A helical minibinder for an SRPBCC domain-containing protein

The surface that the binder covered on its target, an SRPBCC domain-containing protein from Croceibacterium xixiisoli, was a largely hydrophobic patch of helix, strand and loop, with a few charged side chains. All structures and outcomes described here were computed, and none was measured in an experiment.

Target sequence: MAPEREIVTSARIAAPPQRVWAVLSDGAAYPQWNPFITRFDGVLAPGRRVTMTLTPRTGQAMEISPQLVRVRPGRELRWRGELILPGVFDGEHYFILAPTDAGGTRLTHGERFSGMLPWLIGVERFRGDFEALNRALARRAENSEASPLPRSIP

Starting binder, 84 residues: DVYTEEQVKELLEVLERLYDRATPKMKKIIRKAMEAVRKFKEEAKSASEEEKKKLTEALEDRIVDMLFELQTEKNRLKRRRRRR

Predicted structure:
Amino acid sequence: MAPEREIVTSARIAAPPQRVWAVLSDGAAYPQWNPFITRFDGVLAPGRRVTMTLTPRTGQAMEISPQLVRVRPGRELRWRGELILPGVFDGEHYFILAPTDAGGTRLTHGERFSGMLPWLIGVERFRGDFEALNRALARRAENSEASPLPRSIP
Amino acid sequence: DVYTEEQVKELLEVLERLYDRATPKMKKIIRKAMEAVRKFKEEAKSASEEEKKKLTEALEDRIVDMLFELQTEKNRLKRRRRRR
Repeated sequence: MAPEREIVTSARIAAPPQRVWAVLSDGAAYPQWNPFITRFDGVLAPGRRVTMTLTPRTGQAMEISPQLVRVRPGRELRWRGELILPGVFDGEHYFILAPTDAGGTRLTHGERFSGMLPWLIGVERFRGDFEALNRALARRAENSEASPLPRSIP
Repeated sequence: DVYTEEQVKELLEVLERLYDRATPKMKKIIRKAMEAVRKFKEEAKSASEEEKKKLTEALEDRIVDMLFELQTEKNRLKRRRRRR
């Protein structure tokens, strides 16, 4: 059995987990903010397949249809996908949200890769795409937290 | 990092397995990747360590491109079947 590989990234986001979740769970808005997952169509429920477009910093964009594994509002979004055929280049992608003492969110964002190829091509090449996504997620969640509402209109 | 001889051997074996199951168009895509692996083996024989790192990165890029091309072709075949 070929060895598994994993990317794990983390970020602190100055918005509560519920706000970060609102961004992550709004699939229709992904083209507006997400530099890596540029399309996300489908019903956000465990067991459902969704359609995604992956647009890495280097290489061509491609469409995949992963299956949602876990959808826990404010806590976790996780899916599993396969390229070509199961067992060739498989991935389990996850976002885990935890509150911080300062009222923000600690994001853990990663993917566990398995199959015949991930250990042979160096999956670390995708770390930059994950980190760019983290920064964009943080910016969008933090800007939503500071929504401009007129507070003093009589 | 630099590919070891064992890793290159295993990469070719994976490519051969994919080739055996591929459509004619997918075979073309895989054959190009196999040629890139063989070219890597030849060029690496006389390459410095710095050159080997660049050759490794270039080969990894080509294998990733192959994955994307194969997935795109798979998606295209799925669309054709739905139009029937």

The binder's first helix lay against target Met116, Leu117, Trp119 and Leu120. Its third helix ran from target Ile121 and Arg125 past Met62 and Ile84 to Glu63. At each step, a script made substitutions in the working design, meaning the best design up to that point.

1. The binder received lysine in place of Glu60 and arginine in place of Leu70, both in the third helix. Glu60 had touched target Ile121 and formed a salt bridge with Arg125, while Leu70 had rested on target Ile84. The predicted effect on binding was strongly negative. No reliable bound arrangement emerged, so contacts could not explain the result, and the starting design was kept.

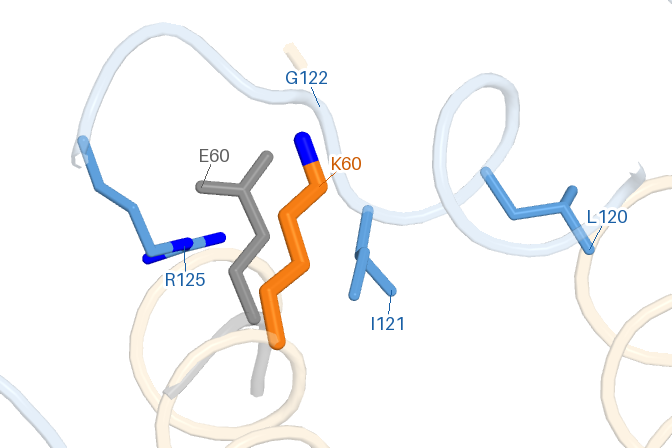
Lysine in place of binder Glu60, with the old side chain gray, the new one orange, and target Leu120, Ile121, Gly122 and Arg125 blue. In every panel, a dashed line is a polar contact in that particular model; the text counts only contacts that most of the models share.

2. Serine in place of Glu60 was paired with arginine in place of Leu70, changing the same contacts with target Ile121, Arg125 and Ile84. The binder's modelled grip was greatly loosened, and both substitutions were dropped. Again the binder could not be placed with confidence. The shared arginine, a charge beside a hydrophobic target residue, was a plausible cause but was not tested alone.

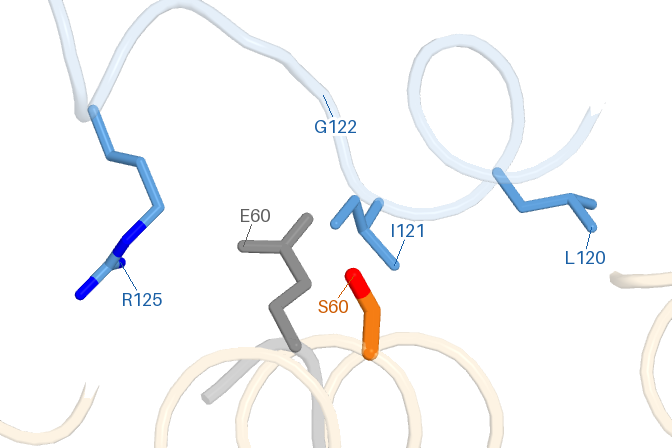
Serine in place of binder Glu60, near target Ile121 and Arg125.

3. The third helix took valine in place of Ile63, which had touched target Ile121, and aspartate in place of Asn75, which had hydrogen-bonded to the backbone of target Glu63. The expected effect on affinity was highly detrimental, and neither was kept. Val63 still reached Ile121, and binder Phe68 gained contact with target Phe126, but Asp75 put a negative charge against Glu63. Repulsion seemed likely, although this step did not separate the substitutions.

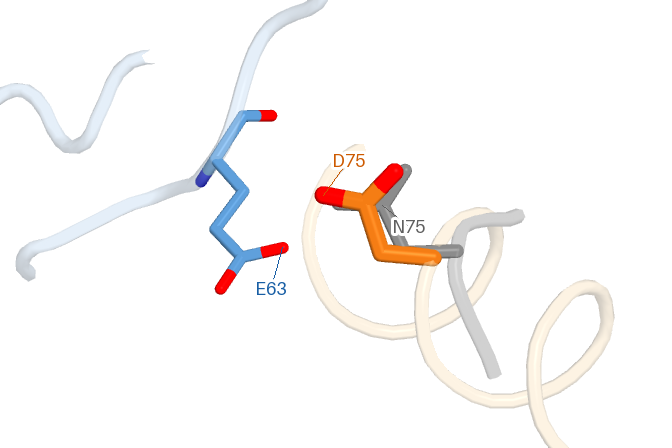
Aspartate in place of binder Asn75, beside target Glu63.

4. This step put aspartate in place of Glu10, a first-helix residue that had lain against target Trp119 and Leu120. Relative to the working design, predicted binding deteriorated, so glutamate stayed. Asp10 touched only Leu120. With the charge unchanged, the likely problem was that the shorter side chain could not reach the tryptophan.

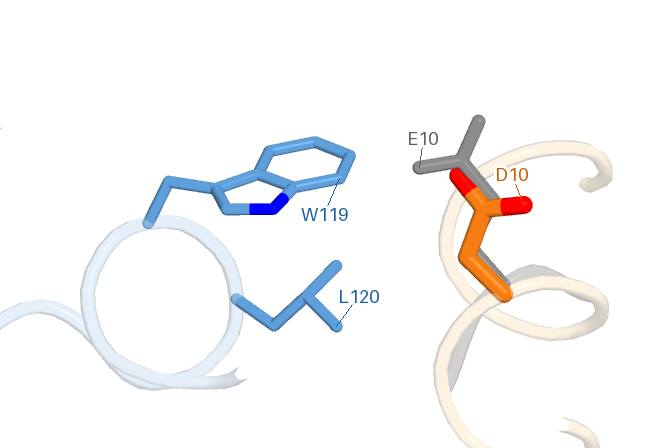
Aspartate in place of binder Glu10, with target Trp119 and Leu120.

5. Glutamine in place of Glu60 removed the charge from the binder residue that had touched target Ile121 and paired with Arg125. The computed effect on binding was positive, and this became the working design. Binder Gln60 gave up the salt bridge, stayed against Ile121 and formed a hydrogen bond to the backbone of target Leu120. An amide can donate a hydrogen bond where a carboxylate cannot, and it probably also cost less to shield from water beside Ile121.

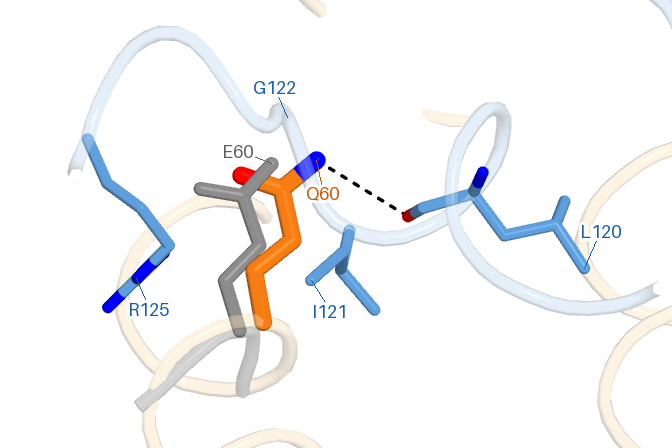
Glutamine in place of binder Glu60, with target Leu120, Ile121 and Arg125.

6. The binder was given isoleucine in place of both Tyr3 and Phe68. Tyr3, in the opening loop, had touched target Leu120 and hydrogen-bonded to its backbone; Phe68, in the third helix, had covered target Pro56, Gln60 and Met62. The predicted grip was loosened, and the pair was discarded. Ile3 only grazed Leu120, and Ile68 missed Pro56. Binder Arg17 and Leu18 also parted from target Met116 and Val88, respectively. Losing the reach of either aromatic ring could have been responsible.

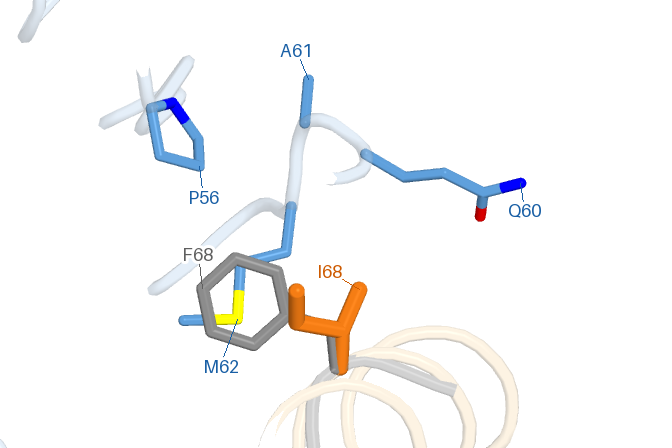
Isoleucine in place of binder Phe68, with target Pro56, Gln60 and Met62.

7. Aspartate in place of Asn75 was tried alone, at the binder position that had bonded to the backbone of target Glu63. Its effect on computed affinity was severely detrimental, and asparagine was retained. The hydrogen bond survived and binder Phe68 picked up target Gly59, but Asp75 pressed against the acidic Glu63. Since aspartate and asparagine are nearly the same size, charge repulsion was the likeliest reason, and it could also have accounted for step 3.

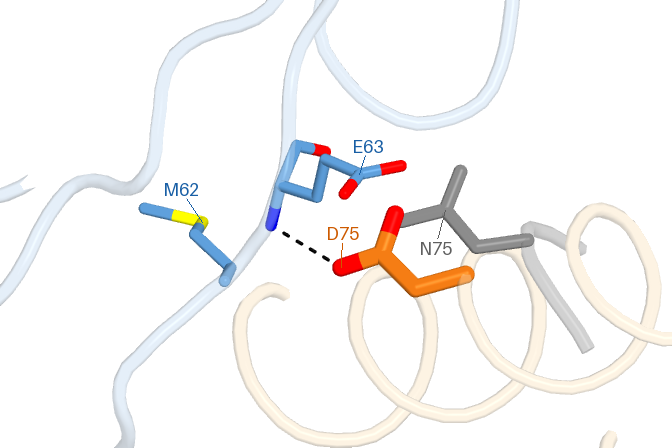
Aspartate in place of binder Asn75, with target Met62 and Glu63.

8. The third helix received alanine in place of Asp61 and tyrosine in place of Glu69. Asp61 had formed a salt bridge with target Arg125, whereas Glu69 had only brushed target Gln60. Modelled binding deteriorated sharply, and the working design stood. Ala61 scarcely reached Arg125, Tyr69 remained marginal, and binder Arg17 lost target Met116. Removing the binder's remaining salt bridge to Arg125 was a reasonable explanation, though the tyrosine may have contributed.

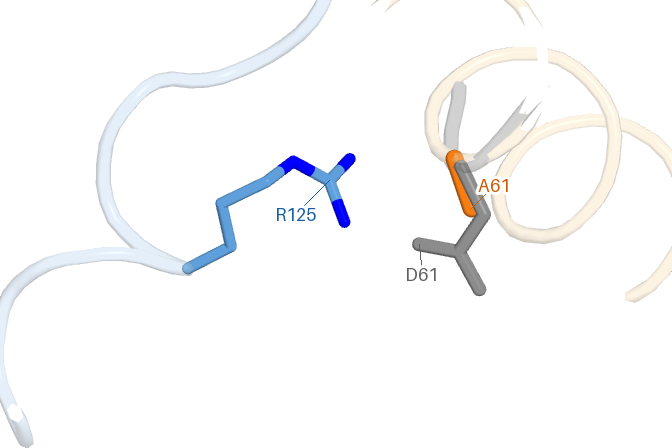
Alanine in place of binder Asp61, near target Arg125.

9. Alanine in place of Leu18 came with tyrosine in place of Leu67. From the first helix, Leu18 had touched target Val88; from the third, Leu67 had nestled against target Phe89 and Leu117. The predicted effect on binding was strongly negative, and neither was carried forward. There was no dependable complex to inspect. A larger, hydroxyl-bearing ring may have fitted the hydrophobic site poorly, or the alanine may have left a gap.

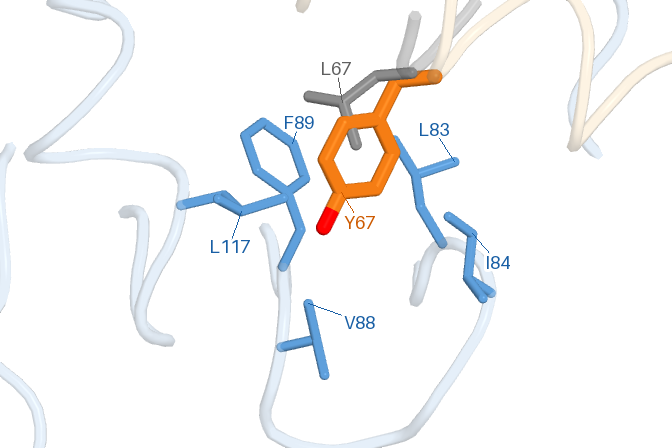
Tyrosine in place of binder Leu67, with target Ile84, Val88, Phe89 and Leu117.

10. The binder took isoleucine in place of Gln7 and aspartate in place of Gln71. Gln7, in the first helix, had met target Trp119 and Leu120; Gln71, in the third, had touched target Met62 and Leu83 and hydrogen-bonded to the backbone of Ile84. The expected grip was much looser, so both glutamines stayed. The binder's position was too uncertain to show new contacts or to implicate either substitution.

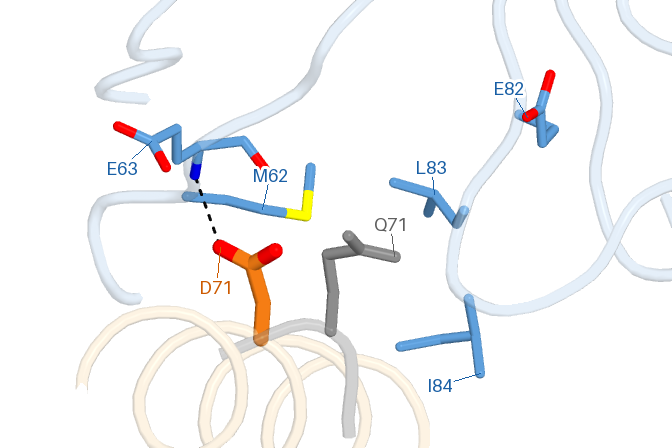
Aspartate in place of binder Gln71, with target Met62, Leu83 and Ile84.

11. This step combined methionine in place of Glu10, which had touched target Trp119, with glutamate in place of Asn75, which had bonded to the backbone of target Glu63. The effect on predicted affinity was detrimental, and the pair was dropped. Met10 reached target Trp119 and Leu120, and Glu75 hydrogen-bonded to target Ser65. Binder Leu67 gained target Ile84, and binder Gln71 gained target Glu63 and Ile64. However, Glu75 again set an acid beside Glu63, which may have outweighed these additions.

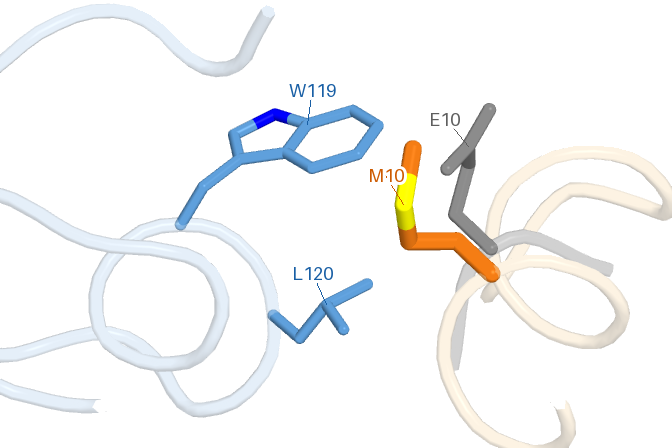
Methionine in place of binder Glu10, with target Trp119 and Leu120.

12. Isoleucine in place of Gln7 was joined by tyrosine in place of binder Gln60. The former glutamine had lain on target Trp119 and Leu120, and the latter had touched target Ile121 and bonded to the Leu120 backbone. Computed binding deteriorated greatly, leaving the working design as it was. Ile7 found no lasting contact, and Tyr60 kept Ile121 without the hydrogen bond. Binder Tyr3 let go of Leu120, while binder Glu10 shifted from Trp119 to Leu120. Together the substitutions apparently disrupted the network around that leucine.

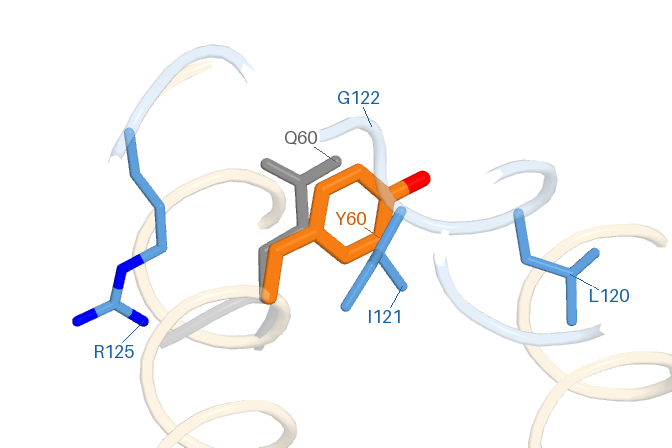
Tyrosine in place of binder Gln60, with target Leu120, Ile121 and Arg125.

13. The first helix received tyrosine in place of Glu10, which had touched target Trp119, and methionine in place of Arg17, which had touched target Met116. The modelled effect on binding was positive, and both joined Gln60 in the working design. Tyr10 spread across target Met116, Trp119 and Leu120 and hydrogen-bonded to the Met116 backbone. Met17 stayed on Met116, although binder Leu18 lost target Val88. Uncharged side chains probably suited this hydrophobic stretch better, but the gain could not be assigned to either alone.

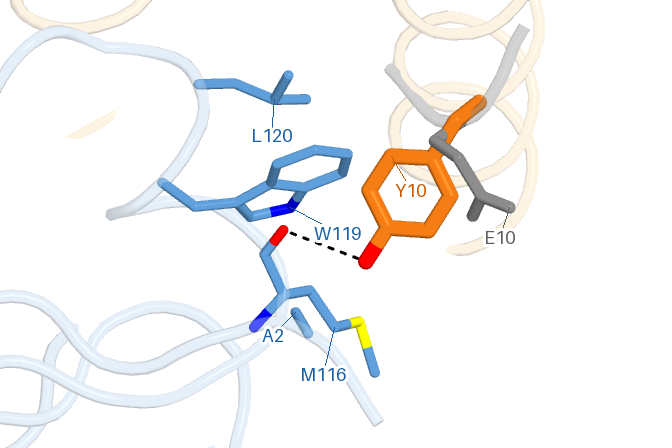
Tyrosine in place of binder Glu10, with target Met116, Trp119 and Leu120.

14. The binder was altered by proline in place of Lys28, a second-helix residue with no persistent target contact. Its predicted grip stayed about as it was, and lysine was kept. Pro28 did not engage the target either. Proline often distorts helices, but any distortion here apparently mattered little to the interface.

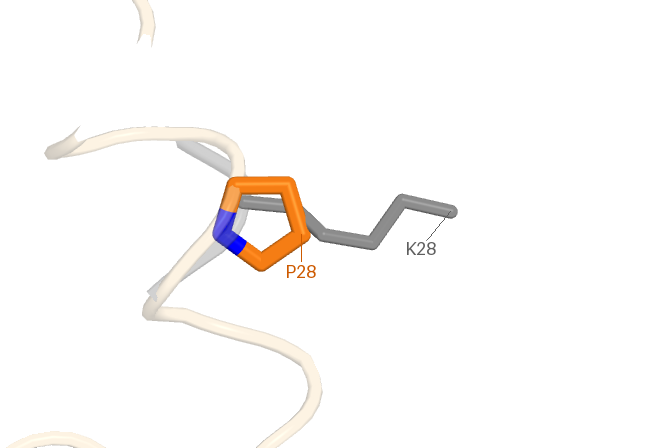
Proline in place of binder Lys28, with no target residue near enough to draw.

15. Aspartate in place of Glu13 shortened a first-helix side chain that had not held on to the target. Little effect on affinity was predicted, and the working design was unchanged. Asp13 also lacked a partner, which probably explained why a substitution that had been costly at binder position 10 was tolerated here.

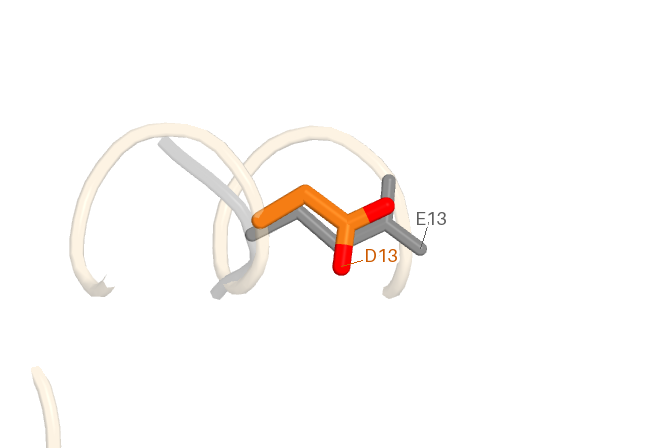
Aspartate in place of binder Glu13, with no target residue close enough to show.

16. Glycine in place of Glu13 accompanied threonine in place of Gln71. Glu13 had lacked a regular partner, while Gln71 had touched target Met62 and Leu83 and bonded to the Ile84 backbone. Relative to the working design, computed binding remained about the same, and neither was adopted. Gly13 made no lasting contact, and Thr71 kept only Met62. Binder Phe68 gained target Phe126, however, and binder Glu69 hydrogen-bonded to target Gln60, perhaps offsetting the losses.

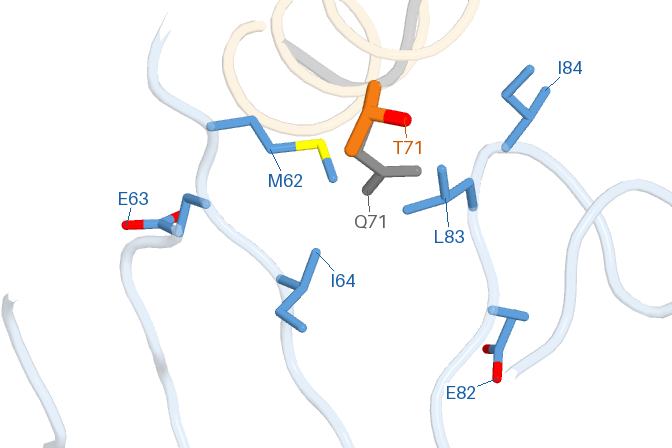
Threonine in place of binder Gln71, with target Met62, Leu83 and Ile84.

17. This step put aspartate in place of Glu6, which had sat early in the first helix without a stable target contact. The predicted effect on binding was essentially neutral, and glutamate stayed. Asp6 was similarly unengaged and carried the same charge, so the target presumably encountered little difference.

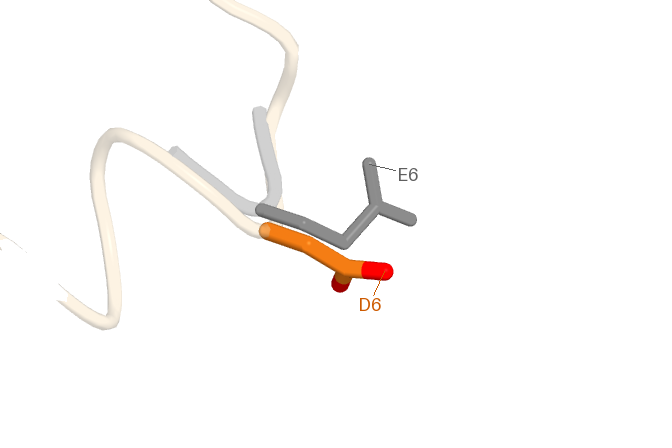
Aspartate in place of binder Glu6, with no target residue within drawing range.

18. The binder took alanine in place of Asp65, a third-helix residue without a consistent target partner. Its modelled grip was about unchanged, and the substitution was not kept. Ala65 likewise stayed clear of the target, suggesting that this acid had contributed little to the interface.

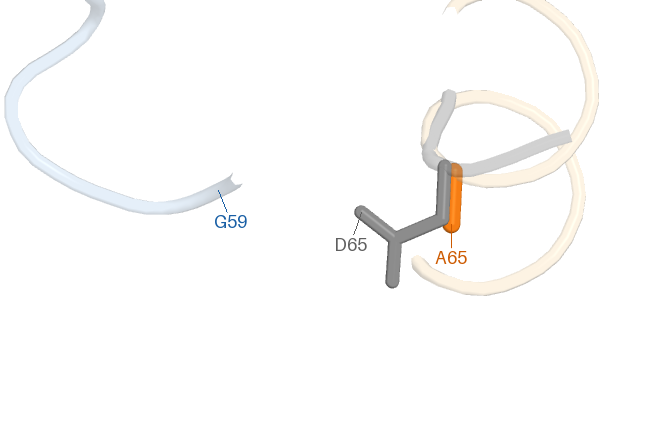
Alanine in place of binder Asp65, near target Gly59.

The best design overall came from step 13 and carried tyrosine in place of Glu10, methionine in place of Arg17 and glutamine in place of Glu60. Its predicted binding was far better than that of the starting design, and its interface was modelled with confidence.

Final binder: DVYTEEQVKYLLEVLEMLYDRATPKMKKIIRKAMEAVRKFKEEAKSASEEEKKKLTEALQDRIVDMLFELQTEKNRLKRRRRRR

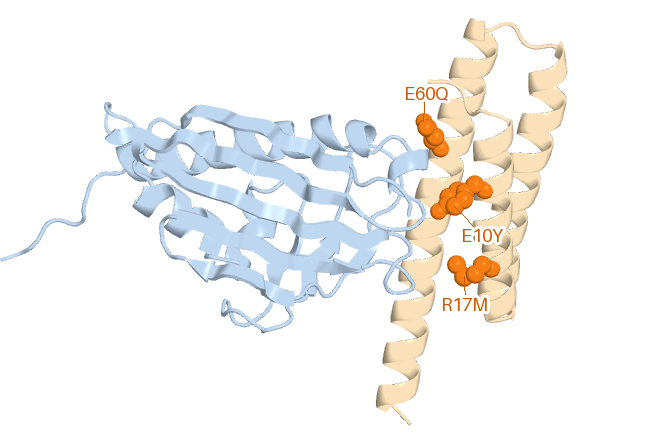
The whole final complex, with the target pale blue, the binder pale orange and the side chains that differ from the start as orange spheres.

Around target Met116 to Ile121, the predictions favored uncharged side chains that combined close packing with hydrogen bonds to the backbone. Binder Tyr3, Tyr10 and Gln60 supplied those bonds, while Gln7, Leu11, Val14, Met17, Ile63 and Val64 covered the hydrophobic surface. Glutamine at binder position 60 helped on its own, whereas Tyr10 and Met17 were supported only as a pair.

Along the third helix, the preferred design kept an acid at position 61 for target Arg125, leucines at 67 and 70 for target Phe89, Leu117 and Ile84, and an aromatic ring at 68 for target Pro56 and Met62. These positions were changed only in double substitutions, so their individual importance remained uncertain. Binder Gln71 and Lys74 bonded to the target Ile84 backbone, although threonine at 71 was tolerated alongside Gly13. Target Glu63 was met by the binder's neutral Asn75 and positive Arg79.

The predictions argued most clearly against an acid at binder position 75 and against shortening position 10 to aspartate. They also disfavored the pairs that included arginine at 70, tyrosine at 67 or isoleucine at 7. The substitutions tried at binder positions 6, 13, 28 and 65, which lacked stable target contacts, made little predicted difference.